# Fitting a nanobody to a loop on a RelE/ParE family toxin

An exposed loop that mixes aromatic rings, backbone polar groups and charges is an awkward thing to grip. A binder has to cover the greasy parts while replacing the hydrogen bonds they and their neighbors made with water. Here that loop belonged to a type II toxin-antitoxin system RelE/ParE family toxin from Xanthobacter.

Target sequence: MSFRLRATARRNIETIDAYLRAESPAAAVRTASRFLSTFERLSLFPYSGEPSSRPGVRVTAVPGTRYIVTYRVLPTRDVEVIAVIHSAQNRKT

Starting nanobody: QVQLVESGGGLVQAGGSLRLSCAASGFALSIVHAYWYRQAPGKEREWVAAISKSGTVTEYADSVKGRFTISRDNAKNTVYLQMNSLKPEDTAVYYCYVRLGSDYWGQGTQVTVSA

Folding the sequences together gives this model.
């Protein structure tokens, strides 16, 4: 089992990284590491995120950050990371 | 019929310990990864721990690392969560979860940690 990033998630990560590098290069490094650790956890345990209101889409927090990951489990049981968004952008409806 | 039944919850003082059990019926736990979740009042349900079907790989939420241990006994068709050094923040309903074609949740067991 592995993970892959959808183009939207890749762009999200690049935007977040650019913002953090401008504020604190150390924070950018820590945050990138936490994203990667979260993706690796999902590849081992695809169902360690919770179901969302969108069918087939799951969500999980990135520990130590204000970000969440949206993802799906493919028929191959690989994980597709759909987006990385700020937790304030995760609407419950 | 697939069922998951949690037990072992209760009231405990901070610093105490509890062991939760999740008994499965209608399928063999050895064919799935198993997960613990919890939901505190007024909060979203959150993942706590996971264990591989073989039992050789485990992962934990950062908030419980070093304090909680997930284990499984496939002969008894049961998954456990040993919770040590409990804090008031651990107060929640704890749920066992598996994916077996579909999502299967237990009914939950209440854990209350008093200061």

Numbering runs sequentially along each chain, without an antibody scheme. All structures and binding effects below were inferred by computation, and none was measured. Each trial altered the current lead and was compared with it.

## Isoleucine in place of Arg99

The binder's Arg99, in CDR3, lay against target Tyr47. Putting isoleucine there was predicted to be severely damaging. No reliable complex emerged, perhaps because a short, branched side chain could not cover the ring as arginine had.

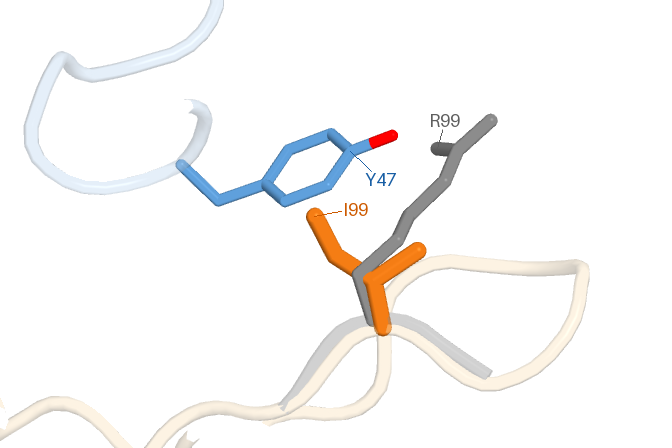
Isoleucine in place of Arg99, overlaid on the earlier pose near target Tyr47, with the old side chain gray, the new orange and the target blue. These views use one predicted model apiece and draw its polar contacts as dashes; the description keeps to bonds found in a majority of the models.

## Alanine in place of Glu59

Binder Glu59, in CDR2, rested on target Phe45. The calculation strongly favored alanine, and this variant became the current lead. Ala59 touched target Arg41 as well as Phe45, although a salt bridge from binder Glu44 to target Lys92 disappeared. Removing a carboxylate from beside an aromatic ring probably lowered the cost of shedding water.

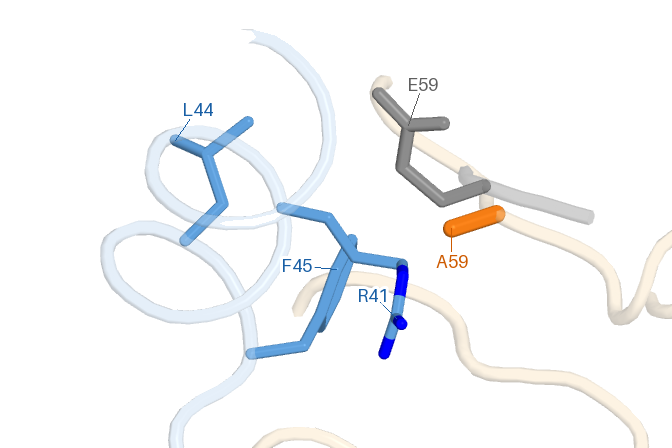
Alanine in place of Glu59, with target Arg41, Leu44 and Phe45.

## Phenylalanine in place of Tyr35 and Ala50, serine in place of Thr58

Binder Tyr35 contacted target Phe45, Tyr47 and Ser48 and hydrogen-bonded to the Tyr47 backbone. Binder Ala50 touched the same Phe45, which binder Thr58 only grazed. The combination was heavily disfavored, and the calculation found no dependable pose. The missing hydroxyl at 35 or the added bulk at 50 could have been responsible.

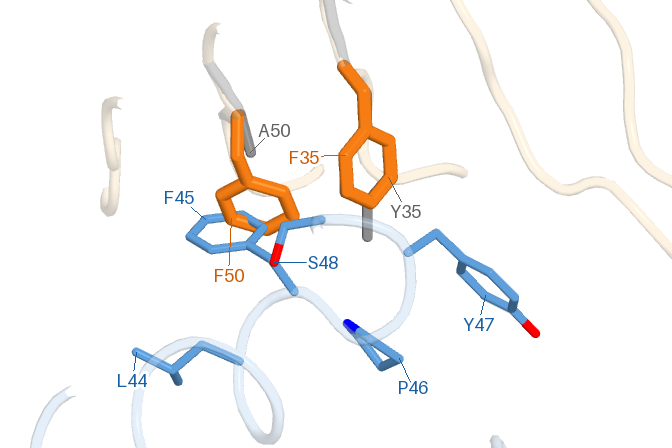
Phenylalanine in place of Tyr35 and Ala50, overlaid on the earlier pose beside target Leu44 through Ser48.

## Phenylalanine in place of His33

In the current lead, binder His33 of CDR1 touched target Phe45 and hydrogen-bonded to the backbone of target Leu44. Phenylalanine was predicted to do serious damage. It met target Met1 and Phe45 but could not make that hydrogen bond, the likely cost. Binder Ser52 also lost contact with target Phe45, and binder Tyr97 lost a hydrogen bond to target Arg58.

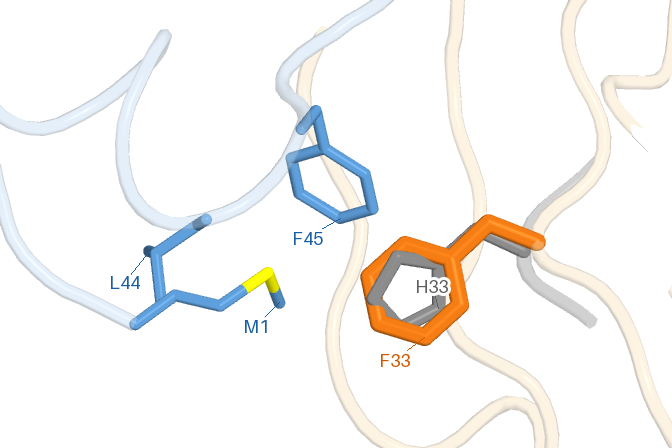
Phenylalanine in place of His33, with target Met1, Leu44 and Phe45.

## Phenylalanine in place of Ala50

This trial changed only binder Ala50, the CDR2 methyl group against target Phe45. The calculation came down hard against it and gave no trustworthy complex. A ring here probably took up space that the target's own ring needed.

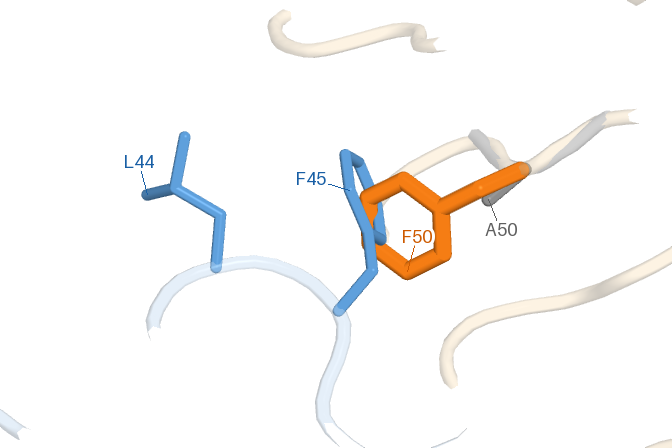
Phenylalanine in place of Ala50, overlaid on the earlier pose with target Leu44 and Phe45.

## Glutamine in place of His33, asparagine in place of Ser52

Both binder residues bordered target Phe45, with His33 also bonding to the target's Leu44 backbone. The pair was predicted to be advantageous and was carried forward. Gln33 kept the hydrogen bond, as its amide was equipped to do, and both new residues touched Phe45. These essentially unchanged contacts did not explain the gain or show which change supplied it.

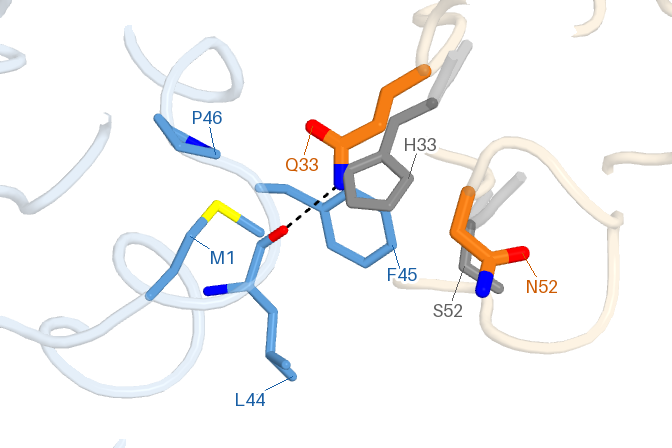
Glutamine in place of His33 and asparagine in place of Ser52, with target Met1, Leu44, Phe45 and Pro46.

## Glutamine in place of Tyr97

Binder Tyr97, in CDR3, leaned on target Tyr47 and hydrogen-bonded to target Arg58. Glutamine was sharply disfavored by the calculation. It only brushed Tyr47 and lost the bond, suggesting that this lead depended on the tyrosine's reach and aromatic surface.

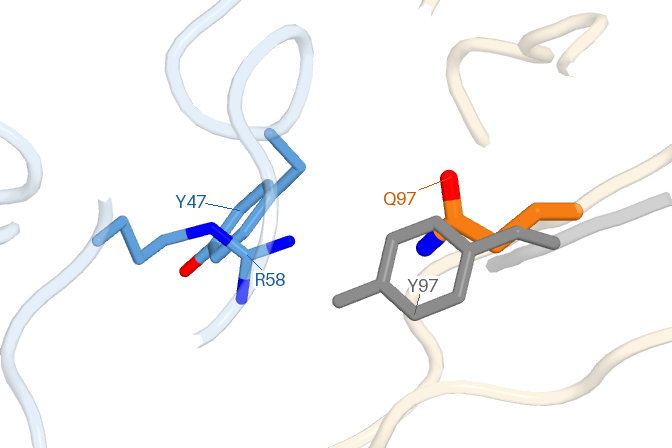
Glutamine in place of Tyr97, with target Tyr47 and Arg58.

## Phenylalanine in place of Tyr35, aspartate in place of Ile51, glutamate in place of Tyr97

The binder's two tyrosines both contacted target Tyr47, while its Ile51 skimmed target Phe45. Together, the changes were predicted to be highly damaging, leaving no credible pose. Losing both tyrosines' hydrogen bonds may have mattered, as may placing a charge at the normally inward-facing position 51.

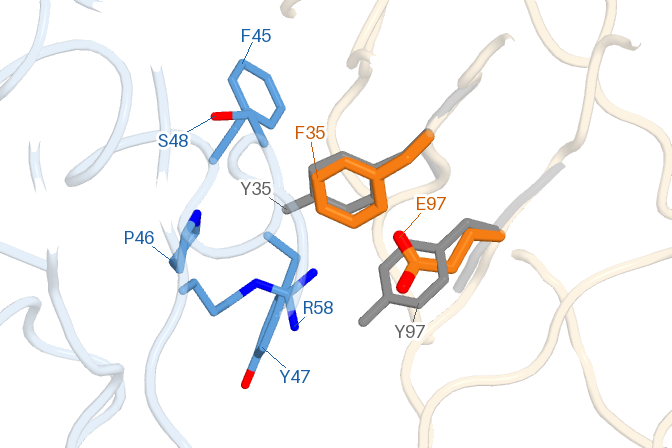
Phenylalanine in place of Tyr35 and glutamate in place of Tyr97, overlaid on the earlier pose with target Phe45 through Ser48 and Arg58.

## Phenylalanine in place of Asn52, serine in place of Lys53

In CDR2, binder Asn52 touched target Phe45, and binder Lys53 sat near the similarly charged target Arg77. The calculation strongly disfavored this pair and could not place the binder reliably. Any relief of charge repulsion may have been outweighed by crowding around Phe45, though neither change was tested alone.

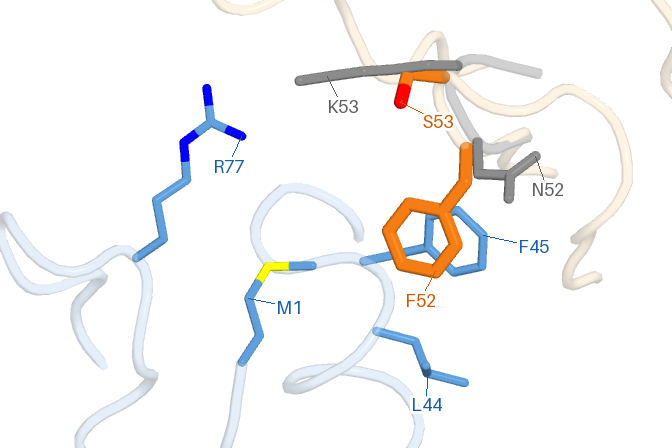
Phenylalanine in place of Asn52 and serine in place of Lys53, overlaid on the earlier pose with target Met1, Leu44, Phe45 and Arg77.

## Tryptophan in place of Tyr35

Binder Tyr35 nestled among target Phe45, Tyr47 and Ser48, bonding to the loop's backbone. Severe damage was predicted for tryptophan, with no convincing complex. Its larger ring presumably could not reproduce tyrosine's fit and hydroxyl placement.

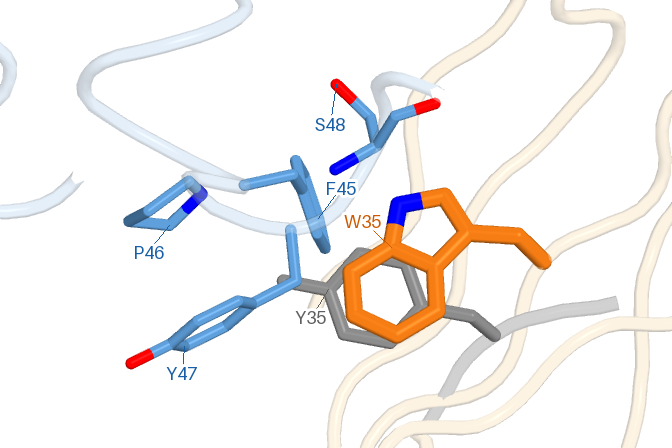
Tryptophan in place of Tyr35, with target Phe45 through Ser48.

## Serine in place of Thr58 and Asp103, glutamate in place of Tyr97

Binder Thr58 lay at the fringe of target Phe45. Binder Tyr97 met target Tyr47 and Arg58, and binder Asp103 formed a salt bridge with that arginine. This set was heavily disfavored by the calculation, and its pose was uncertain. Replacing both of the arginine's partners was a plausible cause, despite the new glutamate's suitable charge.

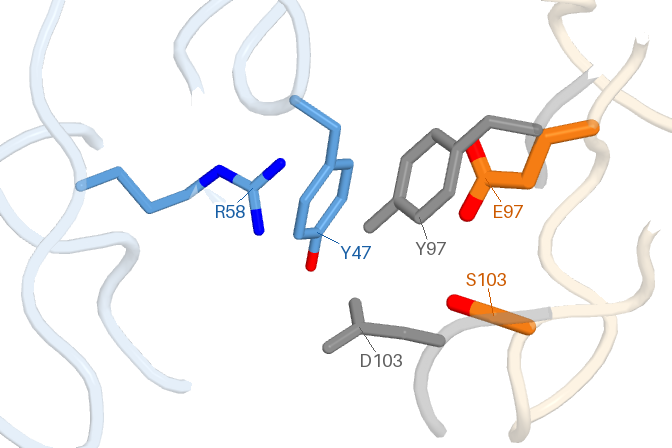
Glutamate in place of Tyr97 and serine in place of Asp103, with target Tyr47 and Arg58.

## Glutamate in place of Tyr35, threonine in place of Lys53, valine in place of Tyr97

Binder Tyr35 and Tyr97 flanked target Tyr47, while binder Lys53 neighbored target Arg77. The trio was predicted to be very damaging, and no firm binding arrangement appeared. Removing both rings probably stripped too much support from the loop, although the individual effects could not be separated.

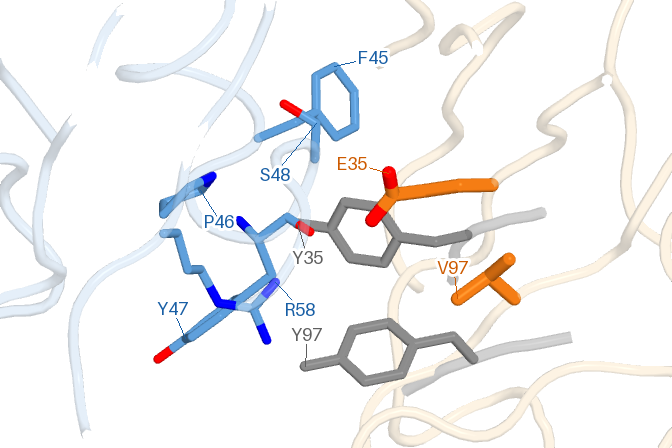
Glutamate in place of Tyr35 and valine in place of Tyr97, with target Phe45 through Ser48 and Arg58.

## Valine in place of Ile51, glutamine in place of Tyr97, phenylalanine in place of Arg99

Binder Ile51 grazed target Phe45, while binder Tyr97 and Arg99 shared target Tyr47, with Tyr97 also bonding to target Arg58. The calculation favored this combination, making it the current lead.

Val51 and Gln97 touched the target only lightly, and Phe99 lay against Tyr47. In the binder's framework, Tyr37 gained contact with target Gly49, and Arg45 formed a salt bridge with target Glu50. Since Gln97 had been costly alone, its companions apparently compensated, perhaps with Phe99 restoring an aromatic partner for Tyr47.

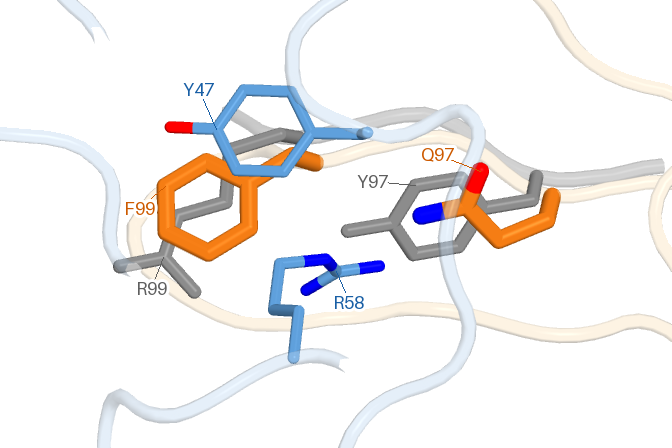
Glutamine in place of Tyr97 and phenylalanine in place of Arg99, with target Tyr47 and Arg58.

## Tryptophan in place of Phe99

Binder Phe99 rested against target Tyr47. Tryptophan was predicted to be tolerated, with about the same result, so phenylalanine stayed. Trp99 kept the contact and added a hydrogen bond to Tyr47, which may simply have replaced one with water.

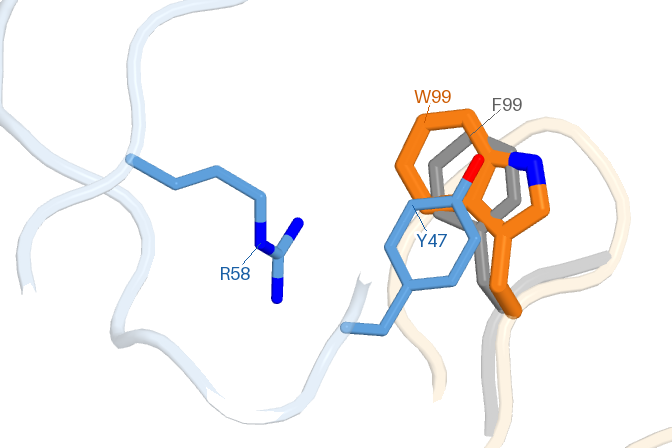
Tryptophan in place of Phe99, with target Tyr47 and Arg58.

## Asparagine in place of Val51, valine in place of Phe99

Binder Val51 sat at the edge of target Phe45, and binder Phe99 against target Tyr47. This pair was disfavored by the calculation. Both replacements kept those contacts, but binder Arg45 lost its salt bridge to target Glu50. Less ring coverage at 99 or added polarity at 51 could have shifted the fit.

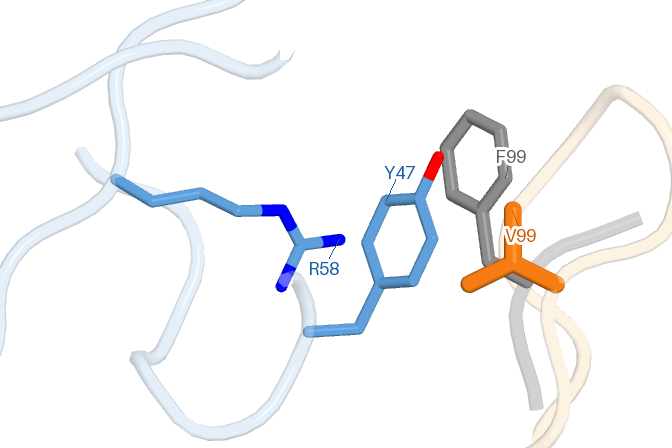
Valine in place of Phe99, with target Tyr47 and Arg58.

## Tryptophan in place of Tyr35, methionine in place of Thr58

Binder Tyr35 held the target loop through ring contacts and its backbone hydrogen bond, whereas binder Thr58 hardly met target Phe45. The changes were predicted to be deeply damaging, with no reliable pose. Tryptophan's earlier result made it the likelier cause.

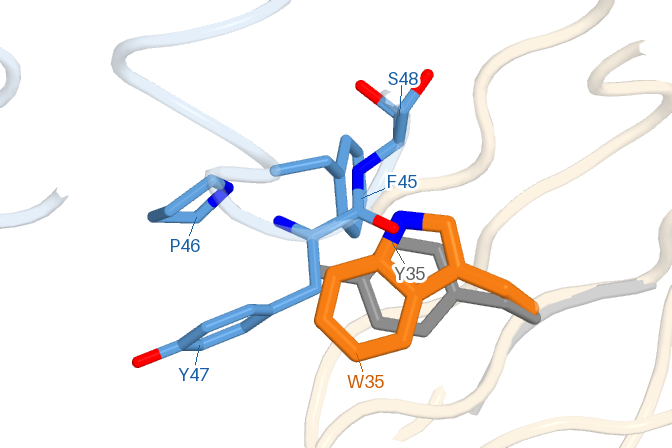
Tryptophan in place of Tyr35, overlaid on the earlier pose with target Phe45 through Ser48.

## The resulting design

The best design carried Gln33, Val51, Asn52, Ala59, Gln97 and Phe99. The calculation favored it far above the starting nanobody and modelled its interface with confidence.

Final sequence: QVQLVESGGGLVQAGGSLRLSCAASGFALSIVQAYWYRQAPGKEREWVAAVNKSGTVTAYADSVKGRFTISRDNAKNTVYLQMNSLKPEDTAVYYCQVFLGSDYWGQGTQVTVSA

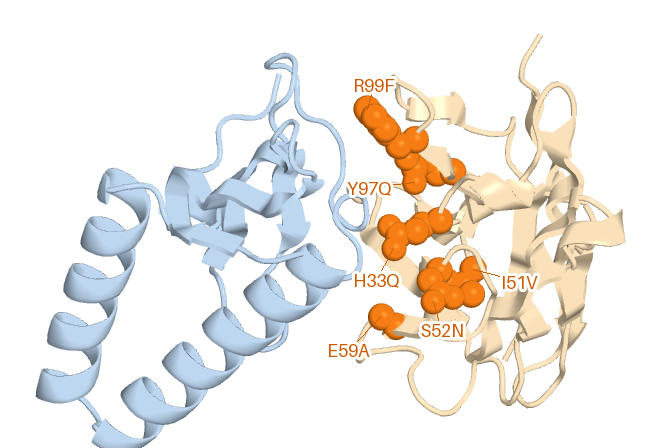
The final complex, with the target pale blue, the binder pale orange and the changed side chains as orange spheres.

## What this target wants

The predictions favored a binder built around target Phe45 and Tyr47. Beside Phe45, they preferred alanine at binder positions 50 and 59, a modest polar residue at 52, and a side chain at 33 able to hydrogen-bond to the target's Leu44 backbone. Binder Tyr35 was best left alone, as every variant replacing it fared much worse. Target Tyr47 appeared to want an aromatic CDR3 partner, either Tyr97 or phenylalanine or tryptophan at 99.

Around this core, the favored model used binder Tyr37 to bond to the loop's backbone and binder Trp47 to cover target Arg41 and Ser48. Salt bridges joined binder Arg45 to target Glu50 and binder Asp103 to target Arg58. The predictions argued against phenylalanine at binder position 33 or 50, glutamate at 59, short branched residues at 99, and removing Tyr97 without compensation.